Scientist: The target is a TetR/AcrR family transcriptional regulator C-terminal ligand-binding domain-containing protein: MVYRDVGHAGFHFDAVAKVARVSRDALYRRYASSDALLLAALEYARWPVFRYESDRSLRVQLTDFATNVYHYFSSVDGSAHLRLHVEANRIPEVFREYRQRLLEPQLVAIIQAVDAHARAEGMHDLDAGELMLTLSGAVMMRALVDQDTNNASLDPIMVDNLIEGALRGATFRR

The starting nanobody, numbered sequentially rather than by an antibody scheme, is: QVQLQESGGGLVQAGGSLRLSCAASGNIFSLPVMGWYRQAPGKEREFVAAIILNDFTNYADSVKGRFTISRDNAKNTVYLQMNSLKPEDTAVYYCASLLADYWGQGTQVTVSS

In silico complex, binder last:
Amino acid sequence: MVYRDVGHAGFHFDAVAKVARVSRDALYRRYASSDALLLAALEYARWPVFRYESDRSLRVQLTDFATNVYHYFSSVDGSAHLRLHVEANRIPEVFREYRQRLLEPQLVAIIQAVDAHARAEGMHDLDAGELMLTLSGAVMMRALVDQDTNNASLDPIMVDNLIEGALRGATFRR
Amino acid sequence: QVQLQESGGGLVQAGGSLRLSCAASGNIFSLPVMGWYRQAPGKEREFVAAIILNDFTNYADSVKGRFTISRDNAKNTVYLQMNSLKPEDTAVYYCASLLADYWGQGTQVTVSS
């Protein structure tokens, strides 16, 4: 497995200052560290989102979300995003800020939107967090396995099976 | 691999304006610092402007106040708005991914008196 120098490794402060022709002090006043510069880049990445849409079923929204997750993590942006999680224990302060500013608010919003669909469709006892963790994890892994595969895409039947399995697994059994 | 393609060059009278575009095949994580350089005939390539992400910008003194670099991440495009053009701005303008050292083919800008 070849480690690719994308994301965190490419955001070295001295290199950025040199090529942009700015002083290190000017860059530091904007970004407290090279890790903070990486965090700033994540704000410009187009994250997959899940929104409540009253005129669409939960199943349709889950299908669209799974497709968006697949495309995101098949992209260079998604690959760099995953490397942030892999290296989290080496950059704990930056990762804590990322979790608080970006990750946790997005997770809360996703859970609220899934719960709104569940209520609208009479789906009692659905664990939205478990559902989305299961679905996202399976789709992310598929994207990683499919890297360098020509014209890779999600099989609609496989997506339907993943959603059905995730819904069954996330339905409360106690 | 990154590919960069400039457009928007041409002939313009002194005092006029042009907007250069640079379409990039990469993304914000592989192209964190984008910039413009220019090369006049018989001269060395010189720095014009740089942008970090879609946020922090820097300019050569000779263009500061007249040129504006900007970035549209949705279109993967970097722009150079050139106002109050002077004959000494005549050059081939190159878009670059400055950290990765990728360069476009260049676009000619000619400013007539």
């Amino acid at each position: 497995m070849v480690y690719r120098d994308v994301g965190h490794a490419g955001f070295h402060f001295d290199a950025v200052a040199k090529v942009a022709r700015v002083s290190r002090d000017a860059l530091y006043r904007r970004y407290a560290s090279s890790d903070a510069l990486l965090l700033a880049a994540l704000e410009y990445a187009r994250w997959p989102v899940f929104r409540y849409e009253s005129d669409r079923s939960l199943r349709v929204q889950l299908t669209d979300f799974a497709t968006n997750v697949y495309h995101y993590f098949s992209s260079v942006d998604g690959s760099a995003h995953l490397r942030l999680h892999v290296e989290a224990n080496r950059i704990p302060e930056v990762f804590r800020e990322y979790r608080q500013r970006l990750l946790e608010p997005q997770l809360v919003a996703i859970i609220q939107a899934v719960d709104a669909h569940a209520r609208a469709e009479g789906m009692h006892d659905l664990d939205a967090g478990e559902l989305m963790l299961t679905l996202s994890g399976a789709v992310m892994m598929r994207a990683l396995v499919d890297q360098d595969t020509n014209n890779a895409s999600l099989d609609p039947i496989m997506v339907d099976n993943l959603i059905e399995g995730a819904l069954r697994g996330a339905t409360f059994r106690r | 691999q990154v590919q960069l393609q400039e457009s928007g060059g041409g002939l313009v009278q002194a005092g006029g304006s042009l907007r250069l575009s640079c379409a990039a095949s990469g993304n914000i994580f592989s192209l964190p610092v984008m910039g413009w350089y220019r090369q006049a005939p018989g001269k060395e390539r010189e720095f014009v402007a740089a942008i970090i992400l879609n946020d922090f910008t820097n300019y050569a003194d000779s263009v500061k106040g007249r040129f504006t670099i900007s970035r549209d991440n949705a279109k993967n495009t970097v722009y150079l708005q050139m106002n109050s053009l002077k004959p000494e701005d005549t050059a081939v303008y190159y878009c670059a991914s400055l950290l990765a050292d990728y360069w476009g083919q260049g676009t000619q800008v000619t400013v007539s008196s």

Colleague: All the structures and binding outcomes here are predicted, not measured.

Scientist: What happens with A50Y, in the binder's CDR2?

Colleague: The modelled interaction gets far weaker. The binder's small A50 rests against target A20, and with tyrosine the nanobody cannot be placed reliably. There is probably too little room for a ring. The starting design remains the running best.

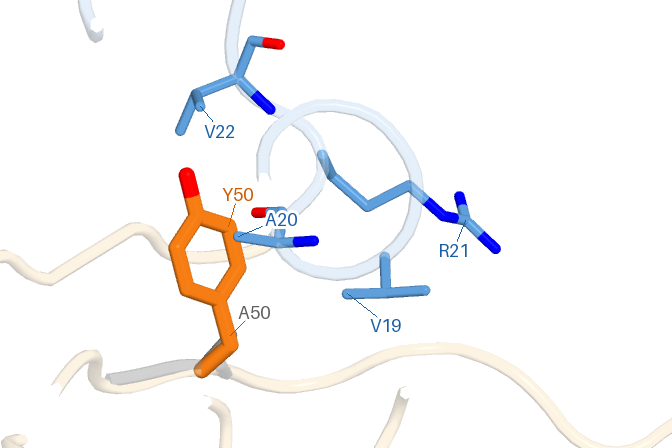
A50Y is overlaid on the earlier pose near target V19, A20, R21 and V22, with the old side chain gray, the new one orange and target residues blue. Each close-up shows one of several predicted models, with close polar atoms joined by dashes; only those that persist from model to model count as bonds in the text.

Scientist: And L99W, in CDR3?

Colleague: It is expected to hurt badly. Leucine lies on a nonpolar helical patch formed by target A15, V16 and V19. Tryptophan is also hydrophobic, but gives no dependable binding arrangement, perhaps because of its bulk.

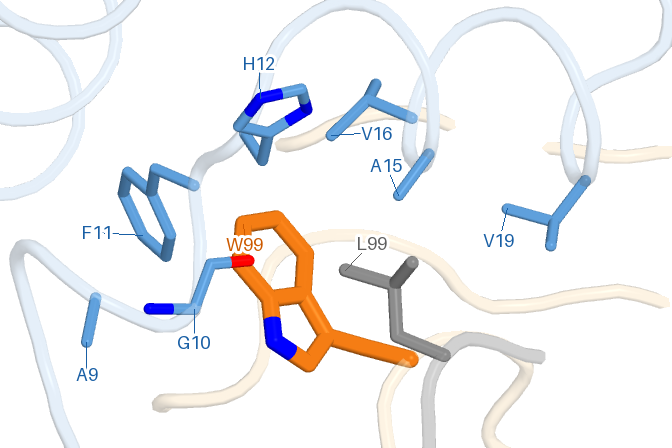
L99W is overlaid on the earlier pose near target F11, A15, V16 and V19.

Scientist: What about I52L in CDR2 together with L99N?

Colleague: Predicted binding is much weaker. Binder I52 normally touches target V16 and A20, and the variant's placement is uncertain. Polar asparagine may suit the nonpolar patch poorly, but leucine's different branching could also matter.

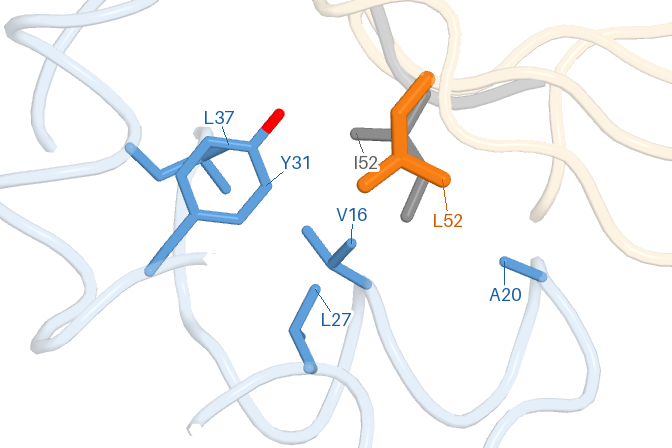
I52L is overlaid on the earlier pose near target V16, A20 and L27.

Scientist: How does L53Y fare, also in CDR2?

Colleague: It weakens the modelled interaction greatly. Leucine nestles among target L37, A40, A41 and Y44. No convincing complex emerges with tyrosine, whose longer, rigid side chain may fit that helical surface badly.

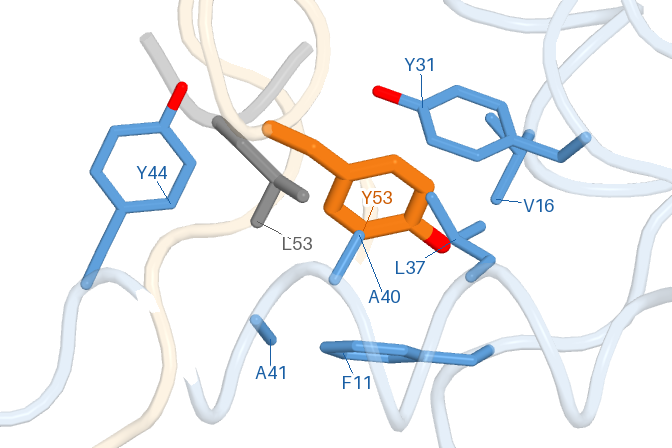
L53Y is overlaid on the earlier pose near target L37, A40, A41 and Y44.

Scientist: What does I28R do in CDR1?

Colleague: Predicted binding stays about level. Isoleucine only grazes target A41, Y44 and D77, and arginine finds no lasting partner. The binder repositions, bringing its S30 and R71 onto target Y44 while losing contacts elsewhere, so the effects may cancel. The change is not kept.

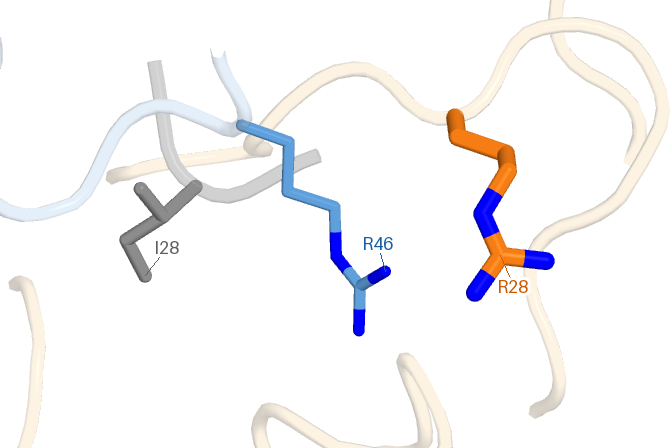
I28R appears near target R46, with the old binder overlaid on the new pose.

Scientist: And L98Y, in CDR3?

Colleague: That is expected to hurt. Leucine makes a hydrophobic contact with target V19, whereas the tyrosine variant has no trustworthy placement, leaving the cause unclear.

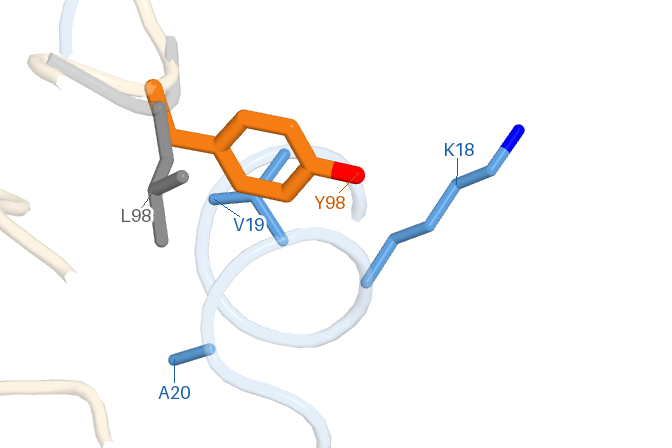
L98Y is overlaid on the earlier pose near target K18, V19 and A20.

Scientist: Suppose CDR2 takes both A50L and N58Q?

Colleague: The modelled interaction becomes far weaker, with no settled binding geometry. Binder N58 hydrogen-bonds to the backbone of target A20 and R21 and touches V22. Glutamine may be too long to keep those bonds, or leucine may crowd target A20. This round cannot separate the two.

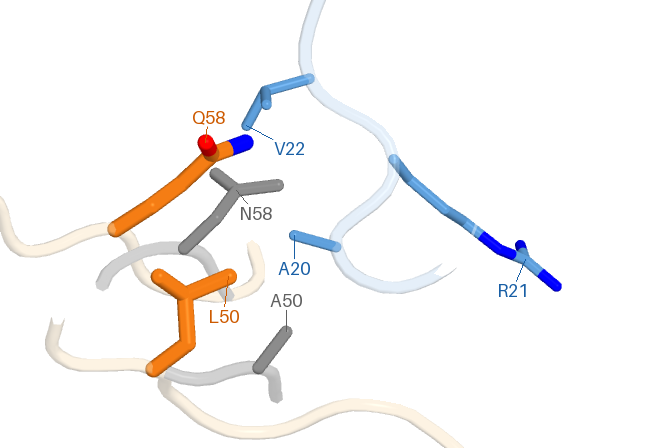
N58Q and A50L appear beside target A20, R21 and V22.

Scientist: What comes of L53P with L98E?

Colleague: Predicted binding weakens, and the new contacts cannot be read reliably. Both leucines cover largely nonpolar target surface, which a short proline and a charged glutamate would plausibly cover less well.

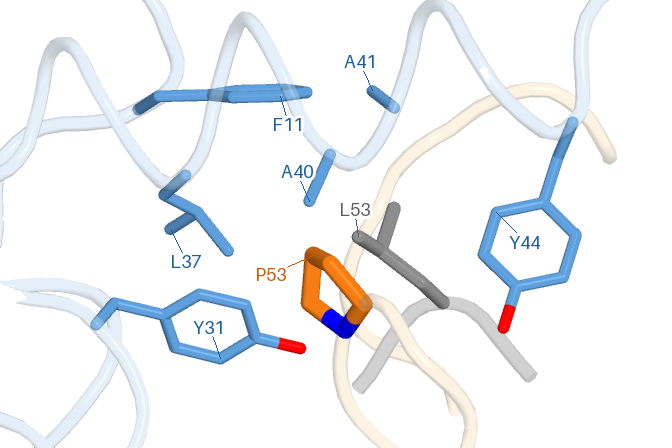
L53P is overlaid on the earlier pose near target L37, A40, A41 and Y44.

Scientist: And L98M with L99Y?

Colleague: The pair is expected to hurt severely. These neighbouring leucines both meet target V19, and without them the binder has no clear position. A ring at binder position 99 may again be too bulky, though methionine's share is unknown. The starting design is still the running best.

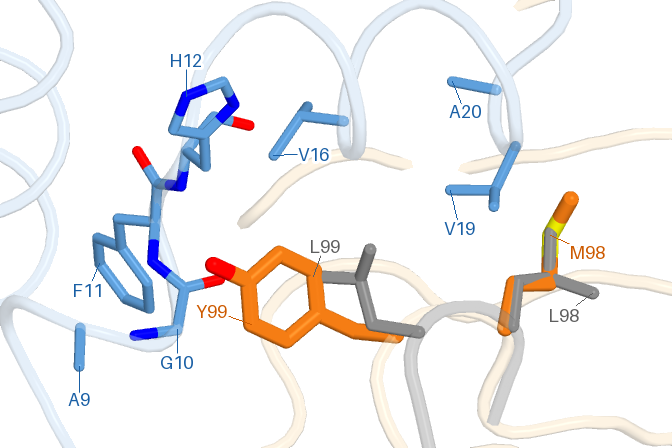
L99Y and L98M are overlaid on the earlier pose near target F11, V16 and V19.

Scientist: What about A100Y, in CDR3?

Colleague: The modelled interaction gets stronger, and this becomes the running best. Alanine has no consistent partner, while tyrosine reaches target V76 and hydrogen-bonds to D77, which probably explains the gain. Binder framework residue R71 also engages target Y44, although binder F29 leaves target A45 and binder L53 leaves target L37.

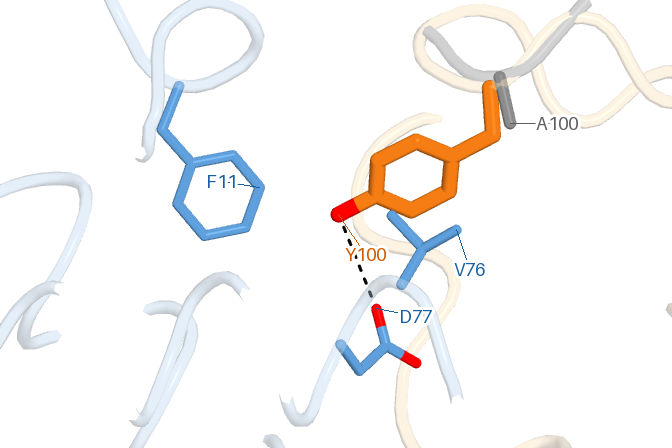
A100Y appears near target F11, V76 and D77, with the old binder overlaid on the new pose.

Scientist: On that design, what do L31T in CDR1 and N54D in CDR2 do?

Colleague: They leave predicted binding essentially unchanged and are not carried forward. Binder position 31 stays clear of the target either way. Aspartate keeps asparagine's contact with target Y44 and adds a hydrogen bond, but binder R71 loses its own bond there, perhaps an even trade.

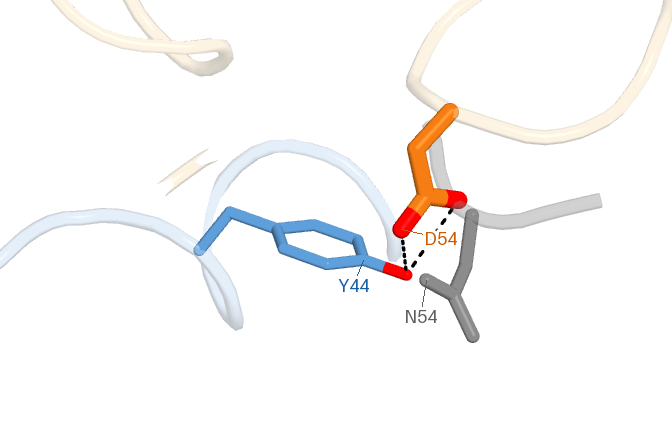
N54D appears beside target Y44.

Scientist: How about P32V in CDR1 with N54P?

Colleague: Together they are expected to help, and both enter the running best. Valine keeps the old contact with target F11 and also reaches L37, while the new proline gives up target Y44 and only brushes R30 and Y31. The binder resettles, with its F29 meeting target F11 and its I28 backbone replacing that of S30 in bonding to target D77. Fuller hydrophobic coverage may be the reason, but neither change is tested alone.

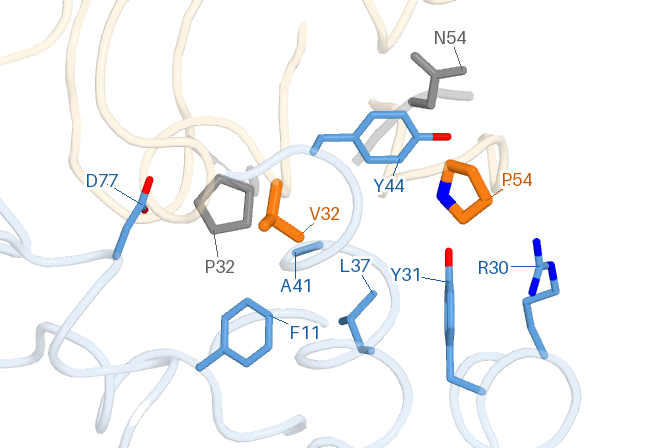
P32V and N54P appear with target F11, R30, Y31, L37 and Y44.

Scientist: What do L53P and L98E do on this background?

Colleague: Here the modelled interaction gets far weaker. Proline retains the backbone hydrogen bond to target Y31 and the contacts with A40 and A41, but loses Y44. Glutamate lets go of target V19. Lost nonpolar contact at either site could be responsible, and both leucines stay.

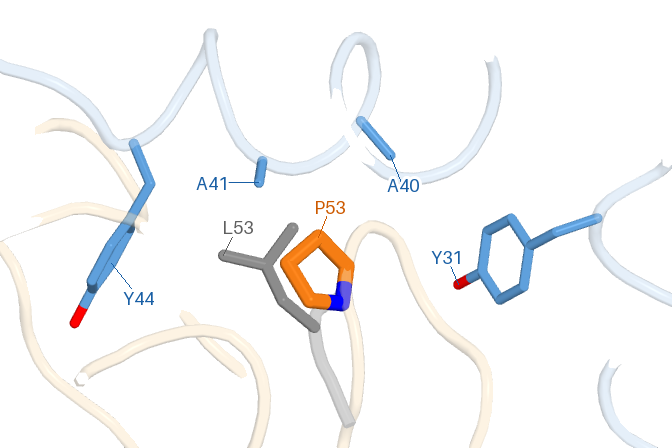
L53P appears among target Y31, A40, A41 and Y44.

Scientist: And P54Y with Y100I?

Colleague: Predicted binding strengthens, making this the running best. Binder Y54 lies against target Y44, an aromatic contact that proline lacks. Binder Y100, by now bonded to the backbone of target G7, gives way to an isoleucine with no stable partner. Nearby, binder I28 trades target Y44 for L42. The new ring contact may outweigh the lost bond, though the credit belongs to the pair.

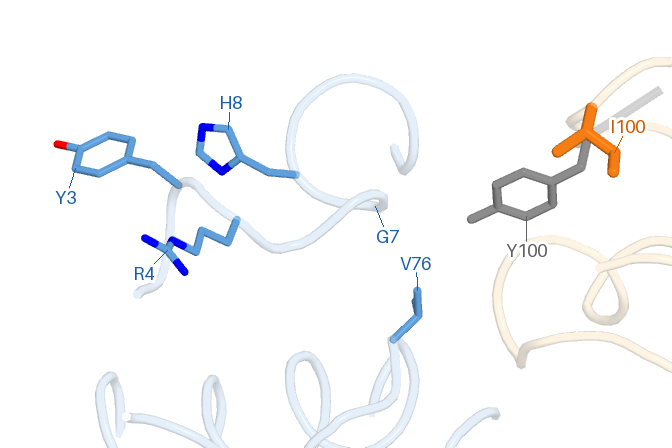
Y100I appears near target G7, H8 and V76.

Scientist: What does F56I do in CDR2?

Colleague: It makes little difference to the modelled interaction. Phenylalanine spans target V22, A26, L27 and R30, while isoleucine covers L27, R30 and Y31. This patch seems to accept either hydrophobic shape. The running best keeps F56.

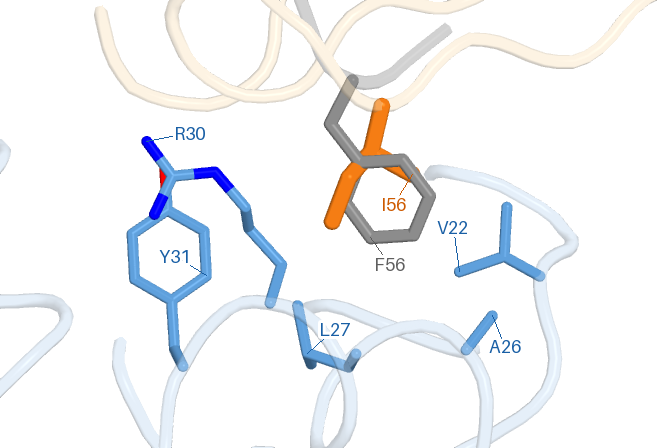
F56I appears among target V22, A26, L27, R30 and Y31.

Scientist: And S30A, in CDR1?

Colleague: It is expected neither to help nor to hurt. Neither residue holds a contact with the target, so the hydroxyl appears dispensable in this design. Serine stays.

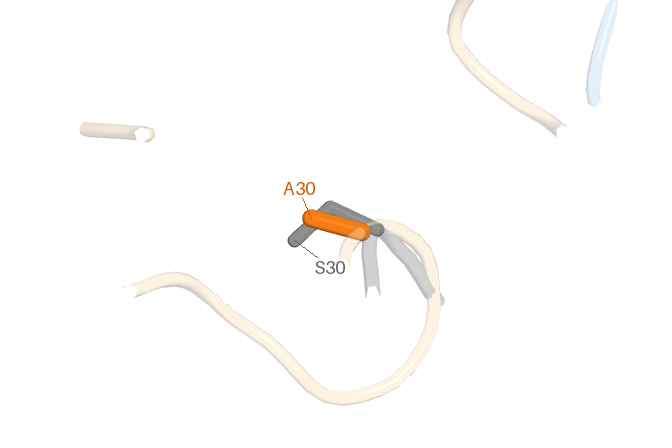
S30A appears with no target residue near enough to draw.

Scientist: What about N27Y in CDR1 with L98Y?

Colleague: The modelled interaction gets much weaker, so neither is kept. Binder position 27 moves from target V76 to S75 and D77, and binder Y98 still touches target V19. CDR1 both gains and loses other contacts, which does not explain so large a drop. L98Y alone is also unfavorable on the starting design, so it may contribute.

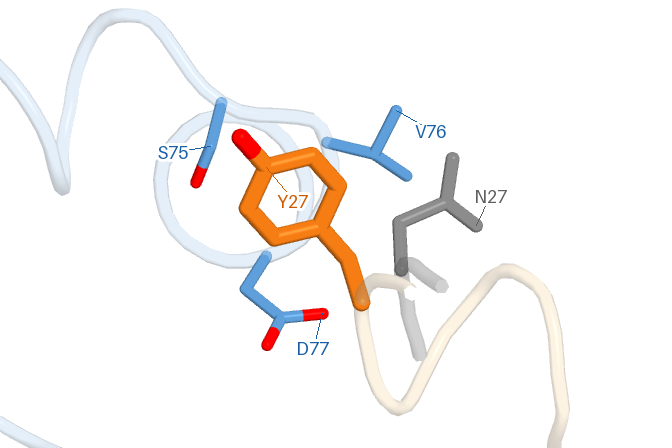
N27Y appears beside target S75, V76 and D77.

Scientist: Which design ranks highest overall?

Colleague: The one carrying P32V, N54Y and A100I relative to the start. Its predicted binding is far stronger than the starting design's, though confidence in its interface is only moderate. Its sequence is: QVQLQESGGGLVQAGGSLRLSCAASGNIFSLVVMGWYRQAPGKEREFVAAIILYDFTNYADSVKGRFTISRDNAKNTVYLQMNSLKPEDTAVYYCASLLIDYWGQGTQVTVSS

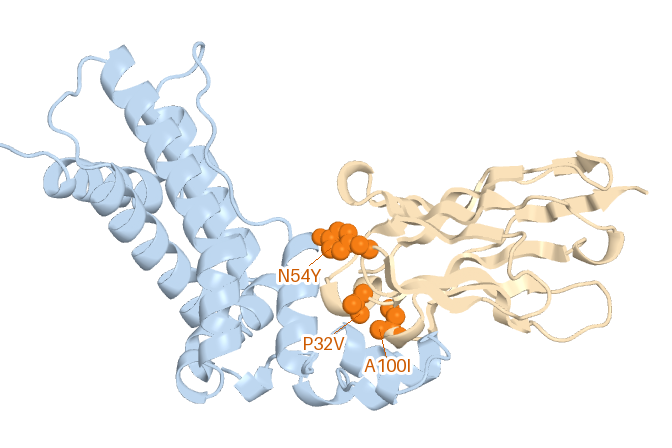
The whole final complex shows the target in pale blue, the binder in pale orange and side chains that differ from the start as orange spheres.

Scientist: So what does this target want from a binder?

Colleague: The predictions favor closely fitted hydrophobic side chains. Against the target helix bearing V16, V19 and A20, that means a small binder A50 and aliphatic V33, I52, L98 and L99. Binder L53 suits target A40 and A41, while binder I28 and F29 cover the surface around target L42, F11 and V76. Valine at binder position 32 and tyrosine at 54 are favored, though only as parts of paired changes, and position 56 takes phenylalanine or isoleucine. Tyrosine beats alanine at binder position 100, but the best design does without it.

The best model also keeps polar anchors: binder D55 forms a salt bridge with target R30, binder Y37 hydrogen-bonds to target R21, and binder N58 holds the target backbone. The predictions argue against large rings at binder positions 50, 53, 98 and 99, and against combinations that put polar or charged side chains in place of the CDR3 leucines.